Designing an antibody against a KEOPS Pcc1-like subunit

The binder covers a mostly helical surface, with both hydrophobic and polar side chains, on the Pcc1-like subunit of the KEOPS complex from TACK group archaea. The binder is an antibody Fv with a heavy chain (HC) and a light chain (LC). Every structure and outcome here is computed, not measured.

Target sequence: MGDLKSKCSATIKLEFSSSRYAKIFFDALKPETESPATPRSNVRISQIDSLLILSFEASDTTALRASLNSYLSWLHLLNDIQSLLDASNQKNTAIKD

Starting design: VH: EVQLVQSGAEVKKPGASVKVSCKASGYTFGLNLIHWVRQAPGQGLEWIGYILLYLLVATYARKFQGRVTMTADTSTSTVYMELSSLRSEDTAVYYCARNGPRIPFSMDYWGQGTLVTVSS VL: DVQVTQSPSSLSASVGDRVTITCRSSQSVTFFFGFDRLSWYLHKPGKAPQLLIYEASNLASGVPDRFSGSGSGTDFTLTISSLQPEDFATYYCQQTRFLPLTFGQGTKVEIK

The predicted pose of the binder on its target:
């Protein structure tokens, strides 16, 4: 009875432009997964090359929604940061011509 | 208790730069953003950008690209916004604001504001 | 950029009145799973802005329940069920779905 009895789950997969960006975002999010906001949910994060995977399990839909909302809000922000860094790199490359 | 205390009012001439500080007390590590927002006289609120404290990476509104720089000194829990090539239109009250951990773009704690006056 | 337009620009009201302010974005601010990325703030001269509502309808900590938010997609409403003396201020909506973050032009609520 120590394990979460999951009644709902979700998986988020996010492809980054490079494995370096995926690693940066993995490291930013990993500590949050190790301190869950509620005992009724569990979030696991993994990285494969440029792919970031978050696996959500919860005992009820309210707990699942809360976990998803928190992490999707941060993933949205981190994705926007990645887009800005990519745009800056493109400009720097053009200048060097 | 989270508090954001900003540096005092500044008077600058056109073409100069200004650096406004925002000191956080009750600061916690992790995913935190400090946003900067300004309000010119008789105008509404205008978002300038944010800095993500975990990565020390900043994002700026296009209008301010090339003129604004946001930095942080984690040893003093202080965030800075520097605006260069000042114009009279930059006269405004500048606010720093922090998001809560679950609402990254909804700014739940605000500094008291810093009046920056740009006059010839 | 996503434009956010408030209506009305100003209004006059008495204590006890029901006040309604609308906010329209130039494109949908609905996020994954139906979360609407729209916030409301109260701002008084000489004071810092105060968050009232986040994600269209969630009351921020410490905000009285006379404030409520509704709407989805592109159209949102802030309602004050019974206006109090401390509620005379300028109100801003803000879309938080897209960068740059953008505020409405503001709605000034004045004493009649």
């Amino acid at each position: 009875m120590g394990d979460l009895k999951s009644k709902c789950s979700a998986t988020i997969k996010l492809e980054f432009s490079s494995s370096r960006y995926a690693k940066i975002f993995f490291d930013a999010l990993k500590p949050e997964t190790e301190s869950p906001a509620t005992p009724r949910s569990n979030v696991r994060i993994s990285q494969i090359d440029s792919l970031l995977i978050l696996s959500f399990e919860a005992s009820d839909t309210t707990a699942l929604r809360a976990s998803l909302n928190s992490y999707l809000s941060w993933l949205h922000l981190l994705n926007d940061i990645q887009s800005l860094l990519d745009a800056s790199n493109q400009k720097n490359t053009a200048i060097k011509d | 208790e989270v508090q954001l205390v900003q540096s005092g009012a500044e008077v600058k001439k056109p073409g100069a730069s200004v650096k406004v500080s925002c000191k956080a007390s009750g600061y916690t590590f992790g995913l935190n953003l400090i946003h900067w927002v300004r309000q010119a006289p008789g105008q509404g609120l205008e978002w300038i950008g944010y800095i993500l404290l975990y990565l020390l990476v900043a994002t700026y509104a296009r209008k301010f690209q090339g003129r604004v720089t946001m930095t942080a000194d984690t040893s003093t829990s202080t965030v800075y916004m520097e605006l260069s090539s000042l114009r009279s239109e930059d006269t405004a009250v500048y606010y720093c604001a922090r998001n809560g951990p679950r609402i990254p773009f909804s700014m739940d704690y605000w500094g008291q504001g810093t009046l920056v006056t740009v006059s010839s | 950029d996503v434009q956010v337009t408030q209506s009305p620009s100003s209004l006059s009201a008495s204590v006890g009145d029901r006040v309604t302010i609308t906010c329209r974005s130039s494109q949908s601010v609905t996020f994954f799973f139906g979360f609407d990325r729209l916030s409301w703030y109260l701002h008084k001269p000489g004071k810092a802005p105060q968050l009232l509502i986040y994600e269209a309808s969630n009351l921020a900590s410490g905000v009285p329940d006379r404030f409520s938010g509704s709407g989805s997609g592109t159209d949102f409403t802030l309602t004050i069920s019974s206006l109090q003396p401390e509620d005379f201020a300028t109100y801003y909506c803000q879309q938080t779905r897209f960068l740059p973050l953008t505020f409405g032009q503001g709605t000034k609520v004045e004493i009649k």

Numbering runs sequentially along each chain rather than by an antibody scheme. Binder residues carry HC or LC, and unprefixed residues belong to the target. Each step makes its swaps on the template, the best design so far, and they are dropped unless they improve on it.

1. Q: HC Y50 rests against L77, and LC R37 hydrogen-bonds to N69 and S73. What do HC Y50N and LC R37T do? A: The variant is expected to be a much weaker binder. It cannot be placed reliably on the target. Both side chains shorten and may fall short of their partners, though neither swap is tested alone.

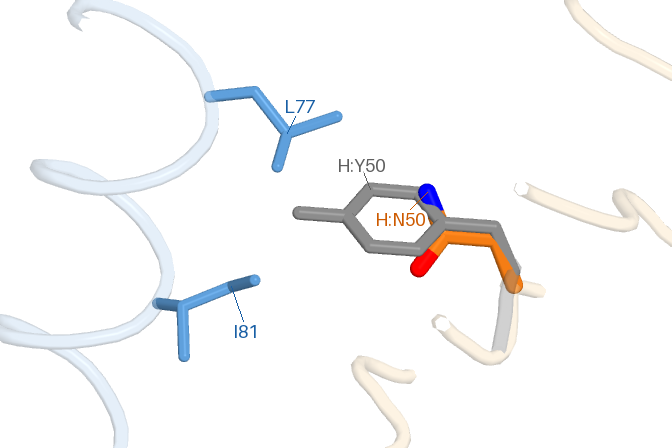
HC Y50N near L77 and I81, overlaid on the template's pose, with the old side chain gray, the new one orange and target residues blue. Each close-up shows one of several predicted models, with close polar atoms joined by dashes; the text follows the consensus of the predictions, so the two can differ.

2. Q: The backbone of HC P101 hydrogen-bonds to W74. LC F31 touches L72 and H76, LC F32 touches L72, and LC F35 touches R65 and N69. How do HC P101R, LC F31Y, LC F32L and LC F35I fare? A: They come out behind in the prediction. HC R101 forms a salt bridge with E32 and a hydrogen bond to S35, while LC Y31 meets S73, LC L32 keeps L72 and LC I35 keeps only N69. Lost aromatic packing may outweigh the polar gains.

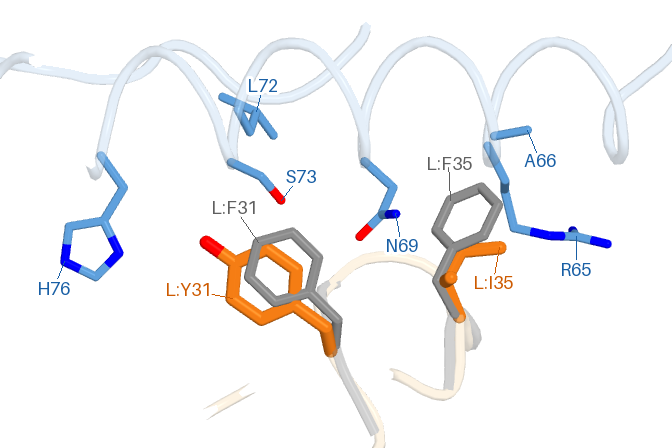
LC F31Y and LC F35I near R65, N69, L72, S73 and H76, with the template overlaid on the new pose.

3. Q: What about HC P101R alone, replacing the proline whose backbone bonds to W74? A: The predicted effect is positive, and this becomes the template. HC R101 has no stable contact, but the backbone of HC R102 gains a hydrogen bond to S70. Removing the rigid proline may let the loop settle better. The setback in step 2 therefore probably lies with the LC swaps.

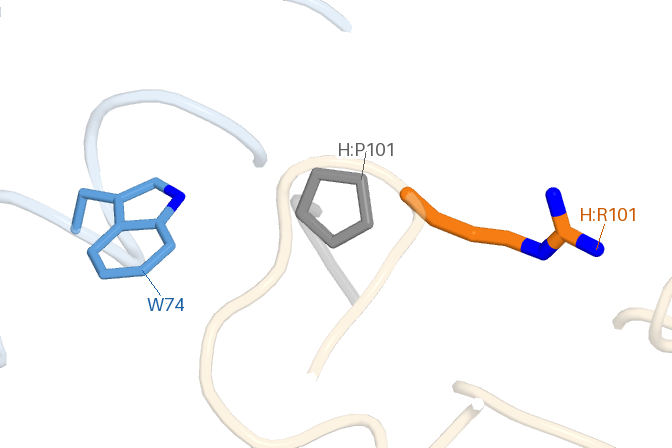
HC P101R beside W74.

4. Q: HC V57 contacts I81 and L85. LC F33 contacts L68 and L72, and its backbone bonds to R65. What follows from HC V57Y and LC F33Y? A: The pair is computed to be unfavorable. LC Y33 keeps the same partners, while HC Y57 trades L85 for L84. A bulky, partly polar tyrosine may suit these aliphatic patches less well.

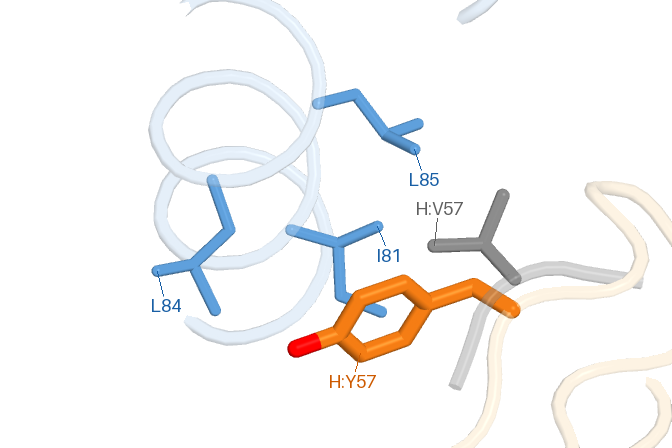
HC V57Y beside I81, L84 and L85.

5. Q: HC Y50 lies on L77, and LC E55 hydrogen-bonds to N69. How do HC Y50G and LC E55Y compare? A: They are predicted to be harmful. Neither new residue holds a contact, the binder shifts, and HC L33 and HC P104 also lose L77. The original pair may help position the antibody.

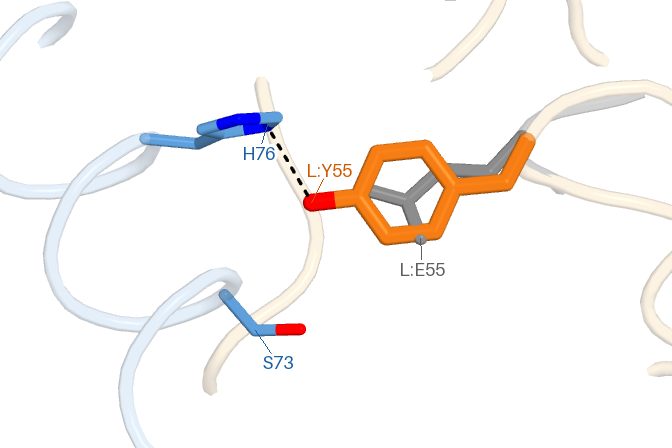
LC E55Y near S73 and H76, with the template overlaid on the new pose.

6. Q: HC Y54 touches I24 and A28 and bonds to the I24 backbone, while HC N99 touches W74. LC F33 and LC F35 together cover R65, L68, N69 and L72. What happens with HC Y54L, HC N99D, LC F33G and LC F35I? A: The predicted effect is strongly negative, and no dependable binding arrangement emerges. Losing three rings and placing a charge beside W74 could each contribute.

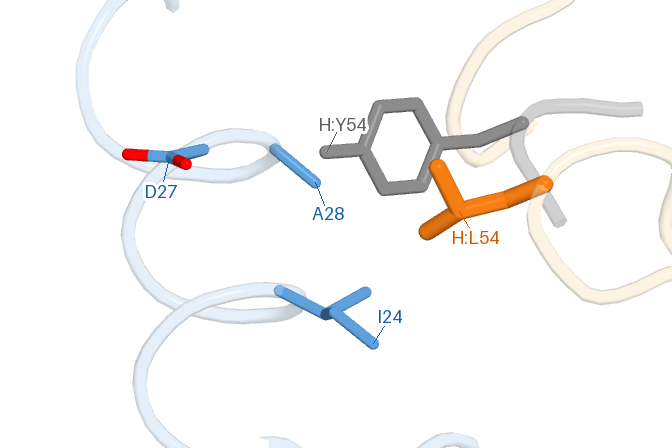
HC Y54L beside I24, D27 and A28.

7. Q: HC L52 sits against I81. What does HC L52V do? A: It comes out far behind in the prediction. Valine still reaches I81, but HC N99 loses W74, and HC R102 loses its backbone bonds to S70 and W74. The shorter, beta-branched side chain may alter how the heavy chain sits, with costs in another loop.

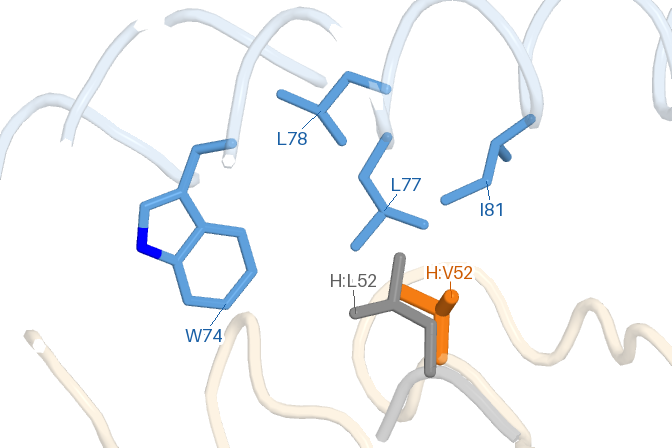
HC L52V among W74, L77, L78 and I81.

8. Q: HC L33 touches W74 and L77, HC Y54 touches I24 and A28, and HC V57 touches I81 and L85. LC F31 meets L72, S73 and H76. How do HC L33F, HC Y54L, HC V57I and LC F31L fare? A: The set is computed to be highly unfavorable, leaving the binder's placement uncertain. All the new residues are hydrophobic, which suggests that shape matters as well as oiliness.

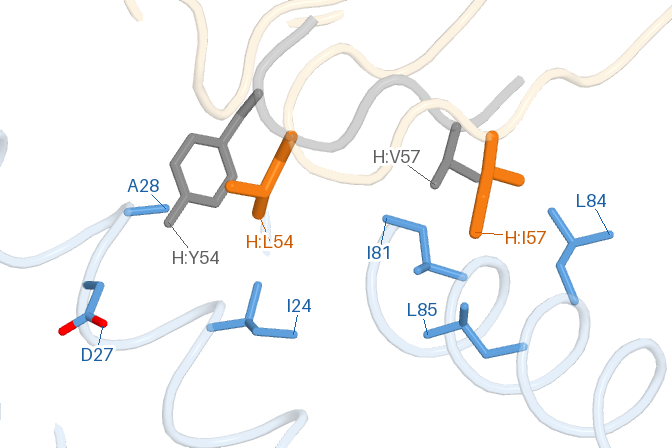
HC Y54L and HC V57I near I24, A28, I81 and L85.

9. Q: HC N32 grazes W74, and HC Y54, HC V57 and LC F31 have the contacts just described. What comes of HC N32A, HC Y54L, HC V57N and LC F31H? A: This is expected to be a far weaker binder, and its modelled position is unreliable. Reduced hydrophobic contact is a plausible cause. HC Y54L recurs in steps 6, 8 and 9 but never alone, so it remains only a suspect.

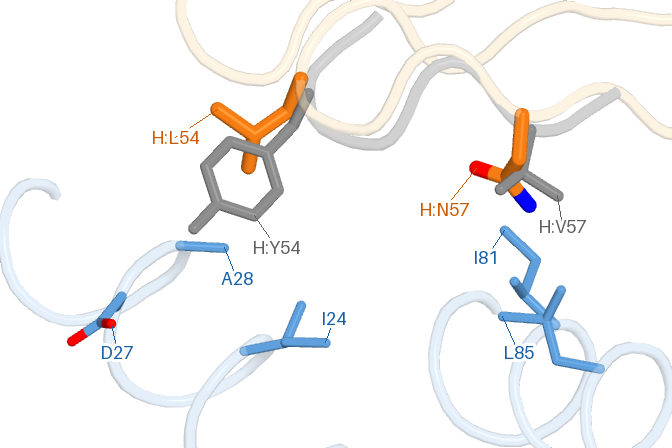
HC Y54L and HC V57N near I24, A28, I81 and L85, overlaid on the template's pose.

10. Q: HC R102 forms a salt bridge with E32, touches A37 and hydrogen-bonds to S35, S70 and W74. LC F35 covers R65 and N69, while HC N32 and LC R97 only brush W74 and H76, respectively. What about HC N32D, HC R102D, LC F35I and LC R97E? A: Together they are predicted to be very harmful. HC D102 touches S70 but lies near the similarly charged E32, LC I35 loses R65, and heavy-chain packing on W74 and L77 thins. Charge repulsion probably contributes.

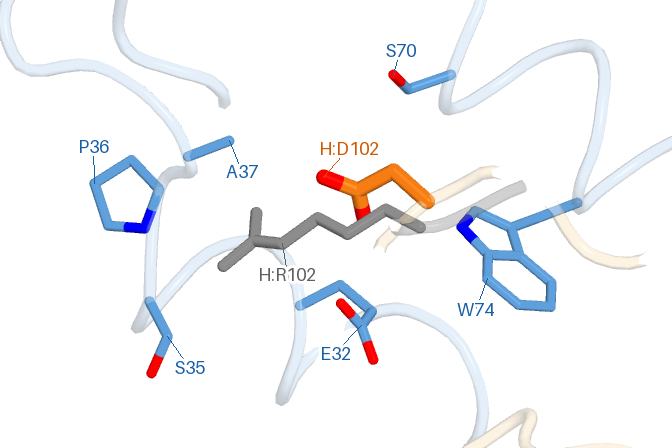
HC R102D near E32, S35, A37, S70 and W74.

11. Q: HC F105 leans on L77. What is the effect of HC F105Y? A: The variant is expected to be a weaker binder. The ring keeps L77, but HC N99 loses W74 and HC R102 loses its backbone bonds to S70 and W74. Accommodating the hydroxyl may disturb the loop.

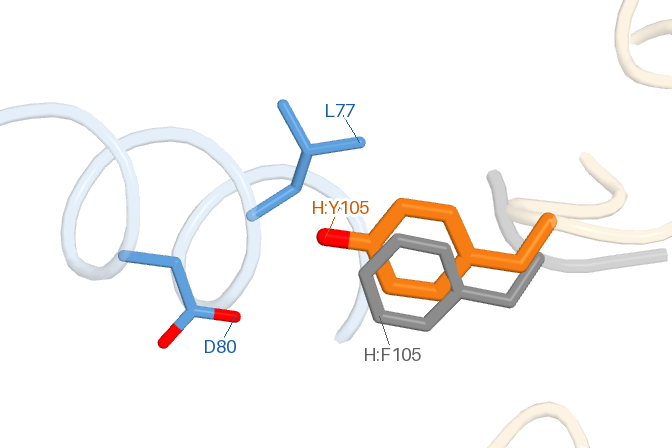
HC F105Y beside L77 and D80.

12. Q: HC Y54 touches I24 and A28 and bonds to the I24 backbone, whereas HC S106 has no regular target partner. How do HC Y54F and HC S106T fare? A: They come out ahead in the prediction, and both join the template. HC F54 contacts I24, D27 and A28, HC T106 still lacks a partner, and HC I103 gains S70. The ring seems to matter more than its hydrogen bond, though the threonine could help indirectly.

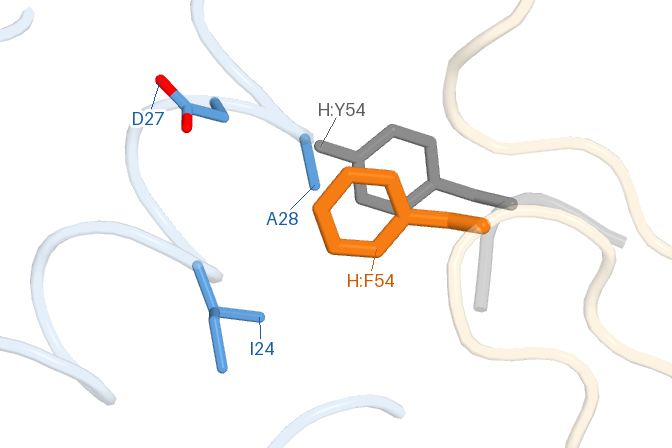
HC Y54F beside I24, D27 and A28.

13. Q: HC I103 now rests on S70. What does HC I103S do? A: The swap is computed to be strongly unfavorable. Serine makes no lasting contact, HC N99 loses W74, and HC R102 loses its backbone bond to W74. The bulk of isoleucine may brace this loop against the helix.

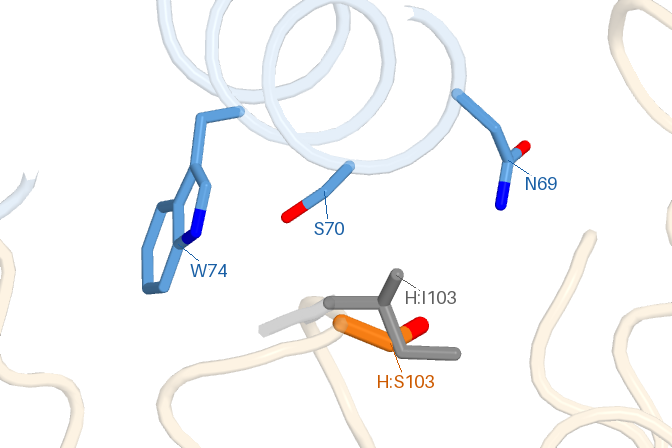
HC I103S near N69, S70 and W74.

14. Q: HC V57 touches I81, and HC R101 now hydrogen-bonds to S35. HC P104 covers S73, W74 and L77, while LC F33 covers L68, N69 and L72 and bonds to R65. What follows from HC V57F, HC R101H, HC P104S and LC F33K? A: The variant comes out far behind in the prediction, with no trustworthy model of the complex. Losing the central proline or putting lysine against leucines could be responsible.

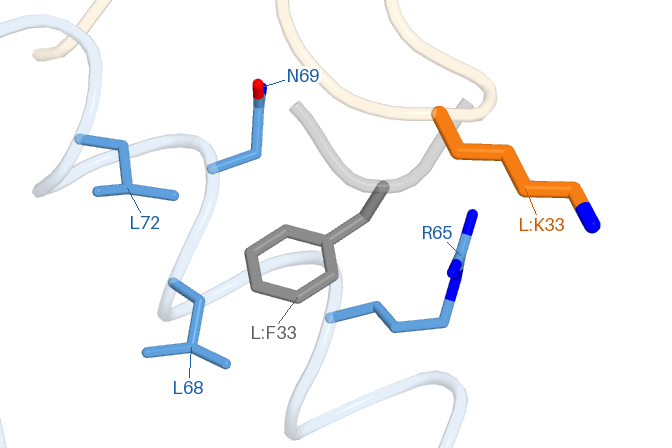
LC F33K near R65, L68, N69 and L72.

15. Q: LC F35 lies across R65 and N69. How does LC F35D fare? A: The predicted effect is negative. Aspartate keeps N69 but forms no salt bridge with R65. This spot seems to prefer a broad ring to a complementary charge, consistent with isoleucine also losing R65.

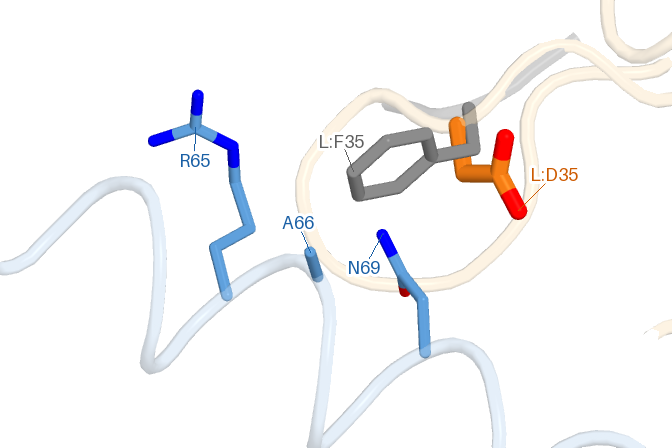
LC F35D beside R65, A66 and N69.

16. Q: HC L52 touches I81 and LC F31 touches H76, while HC F29 and LC T30 lack stable target contacts. What do HC F29S, HC L52F, LC T30E and LC F31Y do? A: The set is predicted to be helpful, and all four are kept. HC F52 reaches L78 as well as I81, and LC Y31 touches S73 and H76 and hydrogen-bonds to H76, although HC F54 loses I24. The added contacts may explain the gain, but no single swap can be credited.

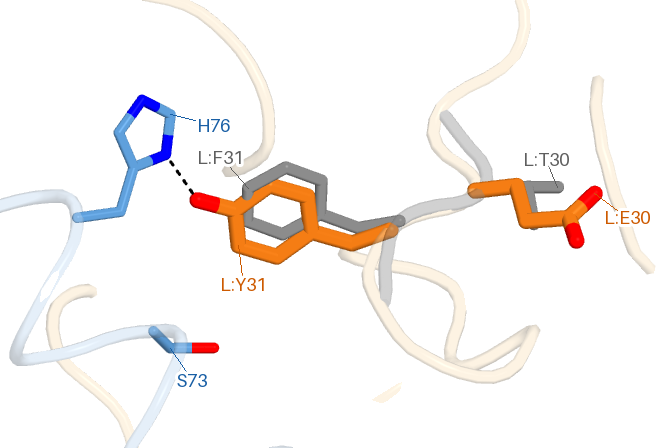
LC F31Y and LC T30E near S73 and H76.

The best design comes from step 16 and carries HC F29S, HC L52F, HC Y54F, HC P101R, HC S106T, LC T30E and LC F31Y. It is expected to be a much stronger binder than the starting design, and its interface is modelled with confidence.

Final design: VH: EVQLVQSGAEVKKPGASVKVSCKASGYTSGLNLIHWVRQAPGQGLEWIGYIFLFLLVATYARKFQGRVTMTADTSTSTVYMELSSLRSEDTAVYYCARNGRRIPFTMDYWGQGTLVTVSS VL: DVQVTQSPSSLSASVGDRVTITCRSSQSVEYFFGFDRLSWYLHKPGKAPQLLIYEASNLASGVPDRFSGSGSGTDFTLTISSLQPEDFATYYCQQTRFLPLTFGQGTKVEIK

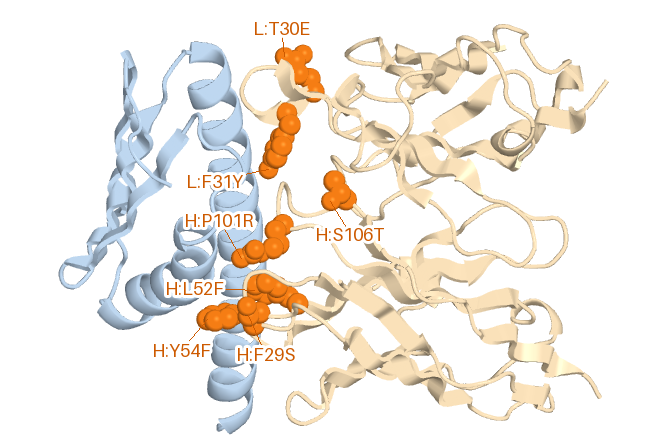
The final complex, with the target pale blue, the binder pale orange and side chains that differ from the start as orange spheres.

The predictions favor well-fitted hydrophobic cover over W74, L77, L78 and I81, supplied by HC L31, HC L33, HC F52, HC V57, HC P104 and HC F105, with a ring at HC 54 over D27 and A28. They also favor arginine over proline at HC 101, a bulky HC I103, and HC R102 with its backbone bonded to S70. Along R65 to H76, the preference is for aromatic side chains at LC 31, LC 32, LC 33 and LC 35, with hydrogen bonds from LC Y31, LC R37 and LC E55 to H76, S73 and N69, respectively.

Predictions for single swaps argue against shrinking HC 52 or HC 103, adding a hydroxyl at HC 105, or placing aspartate at LC 35. Grouped swaps warn, less certainly, against an acid near E32, leucine at HC 54 and losing the ring at HC 50.